Q: An isoleucine just ahead of a closing Glu-Gly-Gly tail marks this site on the molybdopterin synthase sulfur carrier subunit from Pseudomonadota.

The target is: MARVILTRSFADLYAKGQVEHDVPGLRVRHLVRVLDERFPGIGRYLEDGVAVAIDGVMHQNAFLEEVGLNSEVCFMPAIEGG

The starting nanobody is: EVQLVESGGGLVQPGGSLTLSCAASGSTSNIEAMAWYRQAPGKKRELVAGILDSGFALYMDSVKGRFTISRDNAKNSVYLQMNSLRAEDTAVYYCAAKDVDPFGPRYTYWGQGTLVTVSS

Modelled complex:
């Protein structure tokens, strides 16, 4: 399973305060779908306006990127802009 | 309100190292992420490295393995260790912080920047 890491704000607003999640999936978009099933409504916020890192490396179009069995996937709100 | 003060920029030879520091002060309890951005002349500002309040770090691909972001919670400070510097790393480096206020506007705070020049 991938280890999904949310910011505190996403966790507080959408995931009942849980920052770290073990999520099955082969691609980032699959992780987003599973999280949306667990926490309805979170998916649209994870699909847009976020920076995504896989195993510590930022990806521009991460949504379709593959994830490893033990990958860490971090969703961070885009800091650029106000 | 959050104030960010960068330091540590300077002139360095290719292959050299620098450590940038960013001290946060003010209402820092709601900062969920801090990051270093850089902007070279004529280029868009780009995210170099970030760190979450959980300690999770992330990097742009071109700096991973050379740069390390870290934080000191006691000092409300974030550091960027830059090793194996290259000419293309020349830029003004900015510290940024993302504040989370569920009852008000969301703010991104920026420092004034510190110049890093990599030149022989």

How should I read the outcomes?

A: Structures and outcomes alike are computed, and no experiment confirms them. Each mutant is compared with the baseline, the best design so far. Numbering runs sequentially along each chain, without an antibody scheme.

Q: What does editing the binder's asparagine 30 to aspartate do?

A: Predicted binding is unchanged, so the baseline stays. Either CDR1 residue only grazes target Arg8, probably too lightly for a negative charge to help.

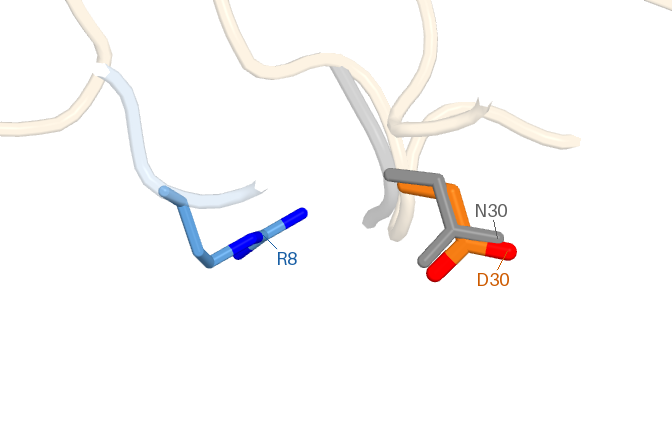
Asparagine 30 to aspartate beside target Arg8, with the old side chain gray, the new one orange and the target blue. In every panel, a dashed line is a polar contact in that particular model; the text counts only contacts that most of the models share.

Q: What about asparagine 30 to tyrosine, isoleucine 31 to tyrosine, alanine 33 to leucine and leucine 58 to glutamine together?

A: This mutant is far less likely to bind, by the model, and cannot be placed reliably. The three original CDR1 residues hardly reach the target, whereas Leu58 in CDR2 rests against target Ala53, Met58 and Met76. Polar glutamine may suit that greasy patch poorly, but no single edit can be blamed.

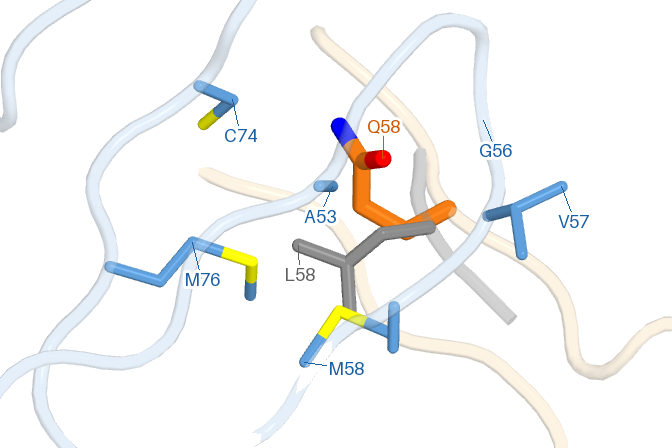
Leucine 58 to glutamine, with target Ala53, Met58 and Met76.

Q: And tyrosine 59 to serine?

A: Predicted binding is reduced. Tyr59 in CDR2 makes backbone-to-backbone hydrogen bonds with target Gly56 and Met58, and the mutant's pose is uncertain. Serine has the same backbone, so the ring may help hold this segment in shape.

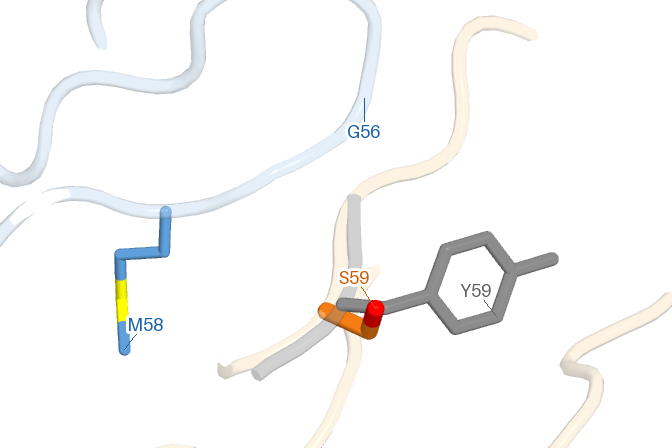
Tyrosine 59 to serine, with target Gly56 and Met58.

Q: Serine 29 to glutamine?

A: The edit is predicted to be neutral. This CDR1 position trades a backbone hydrogen bond to target Arg8 for a glancing contact. Binder Glu32 loses its bond to the backbone of target Ser9, while binder Leu58 gains target Cys74, perhaps compensating.

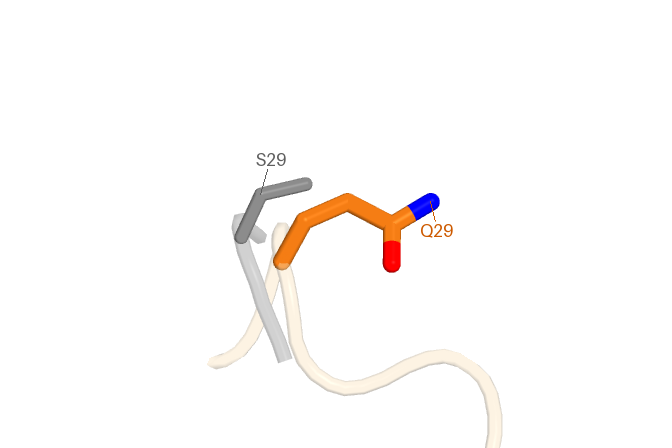
Serine 29 to glutamine, with no target residue close enough to draw.

Q: How does aspartate 53 to tyrosine fare?

A: Predicted binding is greatly reduced. Asp53 in CDR2 forms a salt bridge with target Arg8, which a bulky, uncharged ring cannot replace, and no dependable pose emerges.

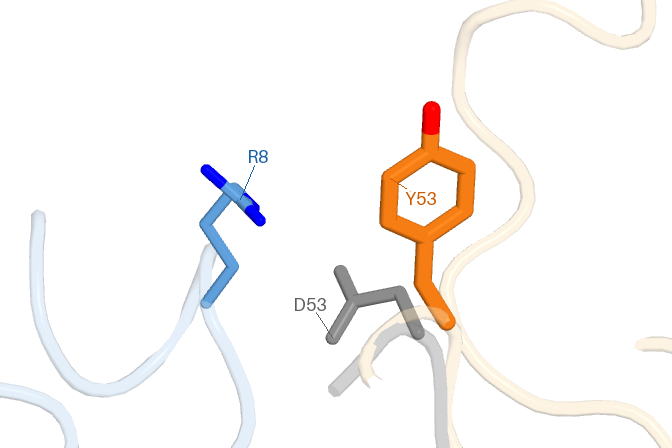
Aspartate 53 to tyrosine, with target Arg8.

Q: Leucine 52 to asparagine?

A: By the model, this mutant is less likely to bind. Leu52 in CDR2 lies against target Cys74, and the mutant has no clear placement. A polar amide is probably a poor match for that nonpolar surface.

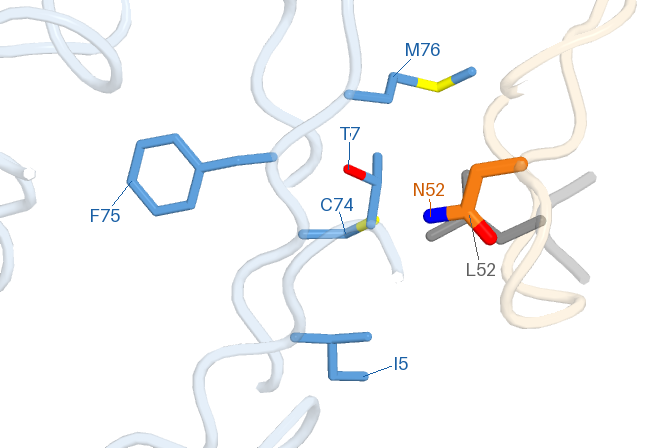
Leucine 52 to asparagine, with target Cys74, Phe75 and Met76.

Q: What about glutamate 32 to tryptophan?

A: It is predicted to be strongly deleterious. Glu32 in CDR1 hydrogen-bonds to target Thr7 and Ser9, including the Ser9 backbone. Tryptophan leaves the pose unresolved, presumably because it is large and lacks the oxygens that accept those bonds.

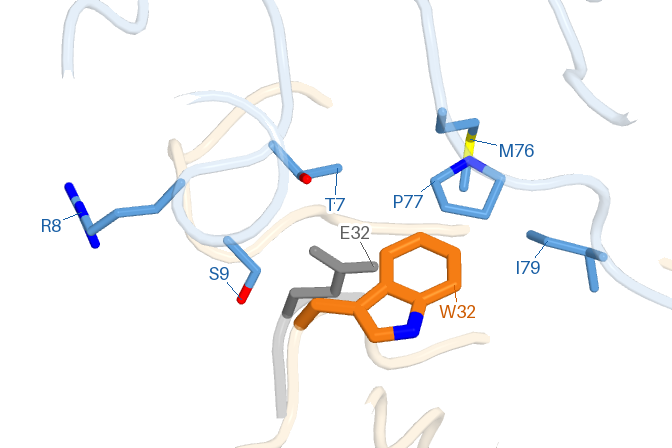
Glutamate 32 to tryptophan, with target Thr7, Arg8 and Ser9.

Q: Threonine 108 to serine?

A: Predicted binding is improved, and this mutant replaces the starting design as the baseline. Thr108 in CDR3 leans on target Ile79, while serine makes no lasting contact. Binder Leu58 gains target Cys74, but the contacts do not clearly explain the benefit.

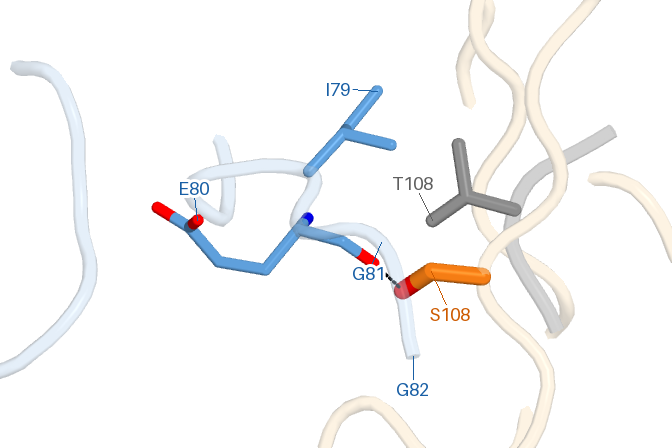
Threonine 108 to serine, with target Ile79 through Gly82.

Q: And alanine 33 to tyrosine?

A: The edit is predicted to be deleterious. Alanine only brushes target Met76, whereas tyrosine covers Met76, Pro77 and Ile79 and bonds to the Pro77 backbone. However, binder Leu52 loses target Cys74 and Met76, and binder Lys98 loses Pro77. In this baseline, the ring may crowd out its neighbours.

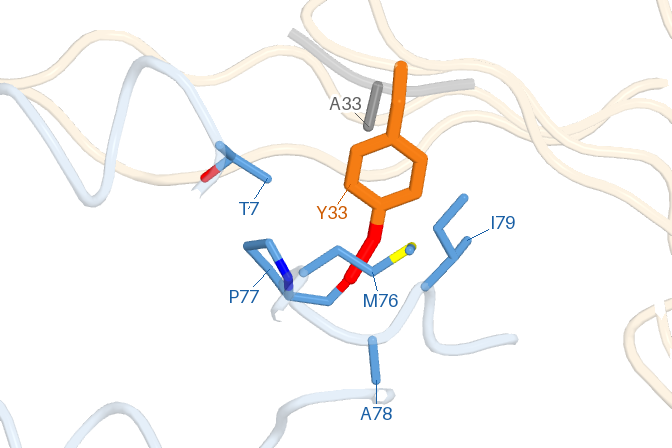
Alanine 33 to tyrosine, with target Met76, Pro77 and Ile79.

Q: What comes of combining glutamate 32 to aspartate, isoleucine 51 to glutamate, phenylalanine 56 to tyrosine and serine 108 to leucine?

A: Predicted binding is reduced. Asp32 still bonds to target Thr7 and Ser9, Tyr56 adds target Cys74 and a bond to the Gly56 backbone, and Leu108 makes no stable contact. Glu51 brings a charge near target Met76, a possible cost, though the cause is not isolated.

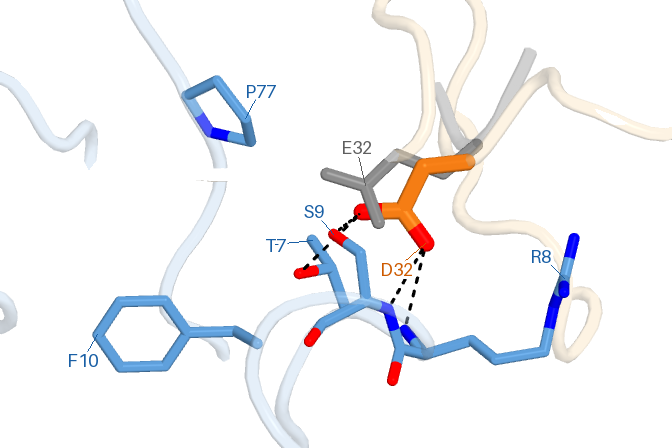
Glutamate 32 to aspartate, with target Thr7, Arg8 and Ser9.

Q: Aspartate 53 to glycine?

A: The model makes this mutant less likely to bind. The salt bridge to target Arg8 disappears, although binder Lys64 gains a bond to the backbone of target Asp55. With both large and tiny replacements losing ground, the charge seems to matter.

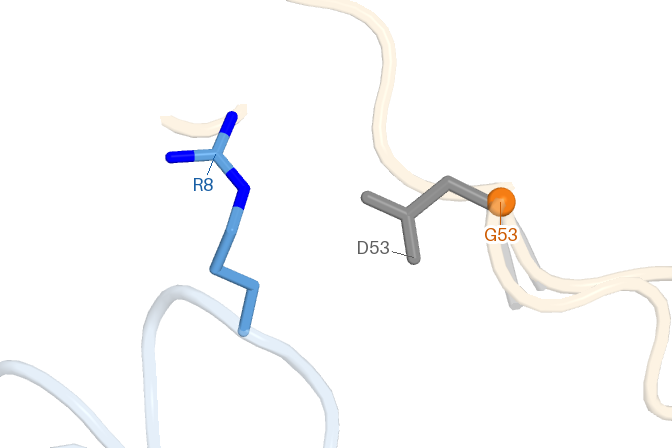
Aspartate 53 to glycine, with target Arg8.

Q: Valine 100 to serine?

A: Predicted binding stays about level. Both CDR3 residues merely skim target Ser9. Binder Phe56 gains target Glu20 while binder Lys98 loses target Pro77, and the edit is not kept.

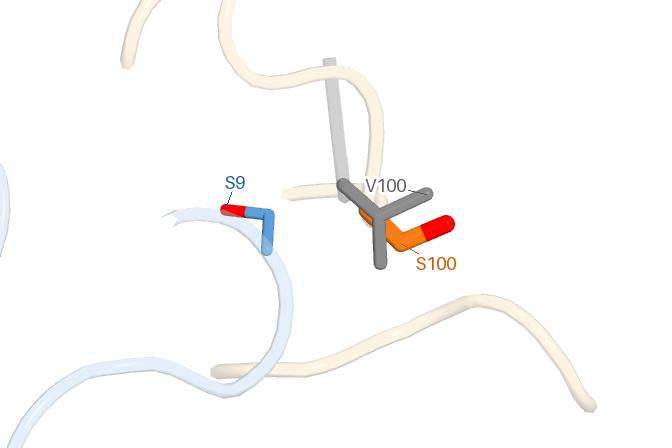
Valine 100 to serine, with target Ser9.

Q: How about alanine 33 to phenylalanine, leucine 52 to tryptophan, alanine 97 to serine and valine 100 to leucine?

A: The set is predicted to be strongly deleterious, with no trustworthy pose. Of the original four, only Leu52 sits firmly on the target, at Cys74 and Met76. Two new rings might overfill that area, but their effects cannot be separated from the other edits.

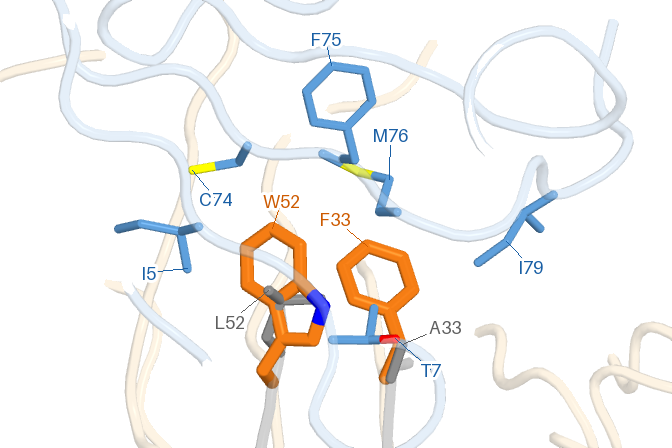
Leucine 52 to tryptophan and alanine 33 to phenylalanine, with target Cys74, Met76 and Ile79.

Q: And alanine 35 to phenylalanine, leucine 58 to tyrosine, lysine 98 to tryptophan and serine 108 to threonine?

A: Predicted binding is reduced. On the target, the new Phe35 reaches Ile79, Tyr58 swaps Cys74 for Gly56, Trp98 adds Thr7 and Met76, and Thr108 grazes Ile79. Yet the pose shifts, and binder Leu52, Pro102 and Trp110 lose target Met76, Leu13 and Ile79, respectively. The combined bulk may disturb the existing fit.

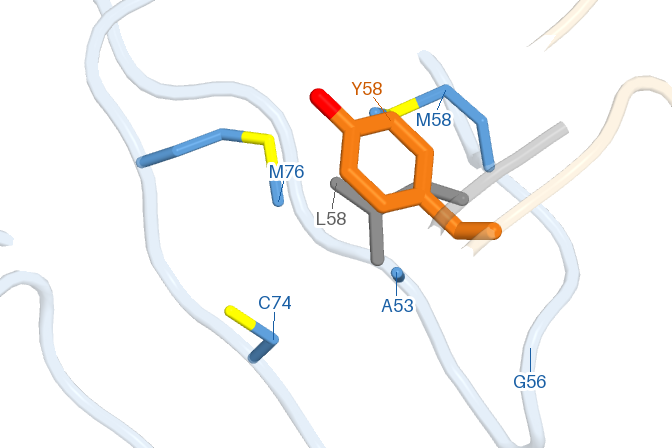
Leucine 58 to tyrosine, with target Ala53, Gly56, Met58 and Met76.

Q: Serine 108 to lysine?

A: This is predicted to be neutral, so serine stays. Neither side chain holds on to the target, and a new contact between binder Phe103 and target Tyr45 brings no evident advantage.

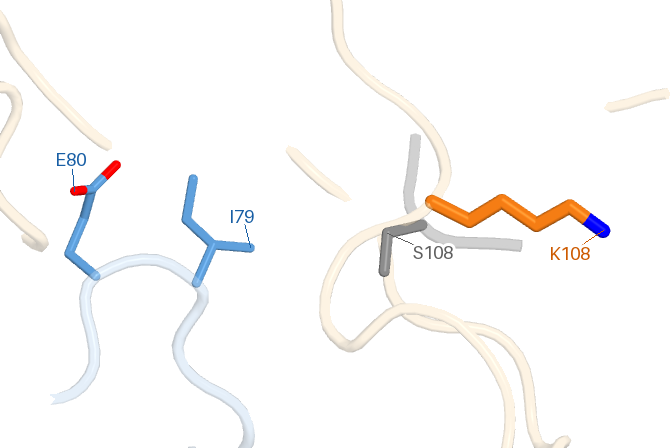
Serine 108 to lysine, with target Ile79 and Glu80.

Q: Phenylalanine 56 to threonine?

A: The mutant is more likely to bind, by the model, and becomes the baseline. The CDR2 ring lies against target Ile5 and Glu72, whereas threonine settles on Cys74. Binder Trp110 loses target Ile79. A compact residue may fit this strand better, though the contacts leave the reason open.

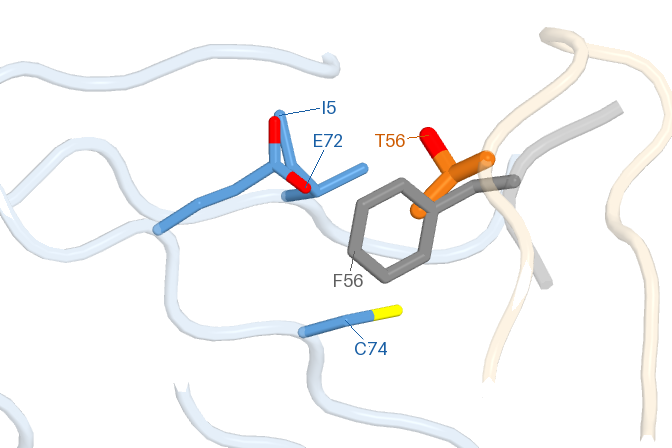
Phenylalanine 56 to threonine, with target Ile5, Glu72 and Cys74.

Q: What about alanine 33 to tyrosine, leucine 58 to alanine, aspartate 101 to proline and serine 108 to aspartate?

A: Together they are predicted to be beneficial, and all four enter the baseline. Tyr33 spreads over target Met76, Pro77 and Ile79. Ala58 keeps target Met58 and Met76, trading Ala53 and Cys74 for Gly56. Asp108 meets target Ile79 and bonds to the Glu80 backbone, while position 101 stays out of steady contact.

Elsewhere, binder Met60, Ala96 and Lys98 gain target Met58, Ile79 and the Ala78 backbone, respectively, while binder Glu32, Leu52 and Asp61 lose the Arg8 backbone, Cys74 and Val57. Since Tyr33 alone hurts an earlier baseline, smaller residues at 56 and 58 may help accommodate it, but no edit earns the credit alone.

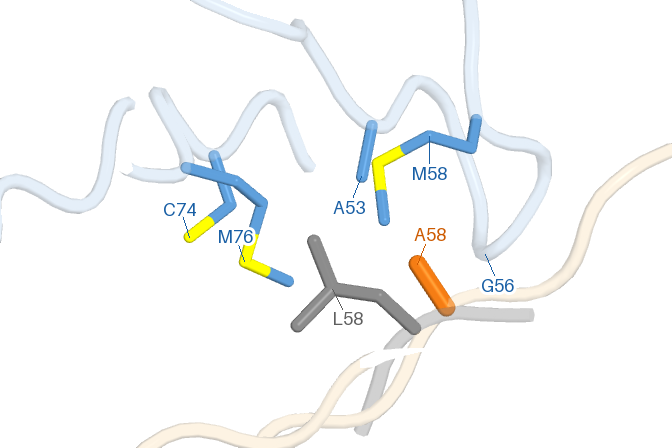
Leucine 58 to alanine, with target Gly56, Met58 and Met76.

Q: Tyrosine 33 to leucine?

A: Predicted binding is reduced. Leucine keeps target Ile79 but gives up Met76 and Pro77, and binder Met60 and Trp110 lose target Met58 and Gly82, respectively. In this setting, the ring's broad reach appears useful.

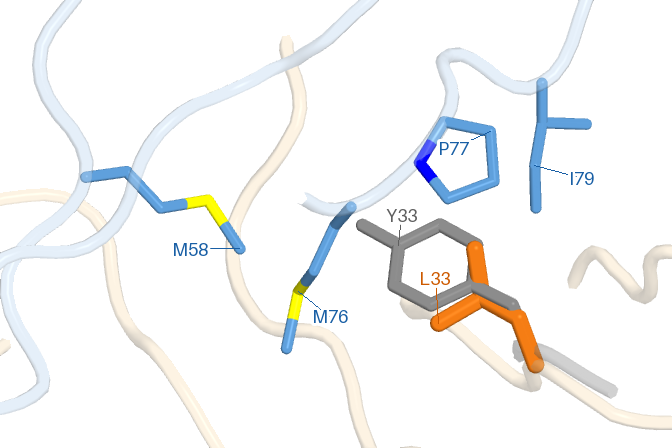
Tyrosine 33 to leucine, with target Met76, Pro77 and Ile79.

Q: Glycine 50 to alanine?

A: It is predicted to be deleterious. This CDR2 glycine brushes target Met58, and alanine also brushes Met76. Binder Tyr33 gains a bond to the target's Pro77 backbone and binder Asp61 regains Val57, but binder Met60 loses target Met58. Even one methyl group may disrupt the fit here.

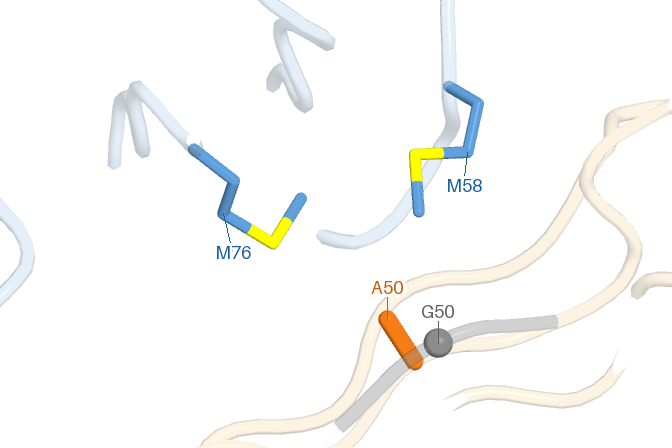
Glycine 50 to alanine, with target Met58 and Met76.

Q: Which design comes out best overall?

A: It carries alanine 33 to tyrosine, phenylalanine 56 to threonine, leucine 58 to alanine, aspartate 101 to proline and threonine 108 to aspartate. Its predicted binding is greatly improved over the start, with moderate confidence in the modelled interface.

Its sequence is: EVQLVESGGGLVQPGGSLTLSCAASGSTSNIEYMAWYRQAPGKKRELVAGILDSGTAAYMDSVKGRFTISRDNAKNSVYLQMNSLRAEDTAVYYCAAKDVPPFGPRYDYWGQGTLVTVSS

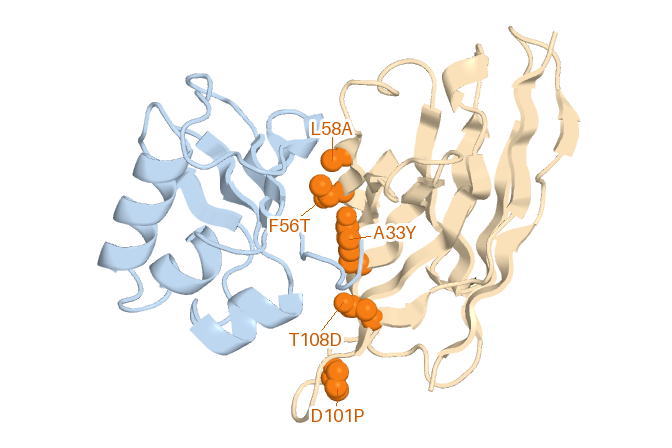
The whole final complex, with the target pale blue, the binder pale orange and side chains that differ from the start as orange spheres.

Q: So what does this target want from a binder?

A: The predictions favor acidic side chains at binder positions 32 and 53, with glutamate bonding to target Thr7 and Ser9 and aspartate pairing with Arg8. Along the target's strands, around Met58 and Met76, they favor nonpolar Leu52, backbone-paired Tyr59, tiny Gly50 and compact Thr56. Binder Tyr33 suits the stretch from target Met76 to Ile79 when accompanied by Ala58, Pro101 and Asp108, and binder Tyr37, Ala96, Lys98 and Trp110 help surround that isoleucine. The predictions argue against removing either acid, making position 52 polar, enlarging position 50 or adding several bulky rings at once.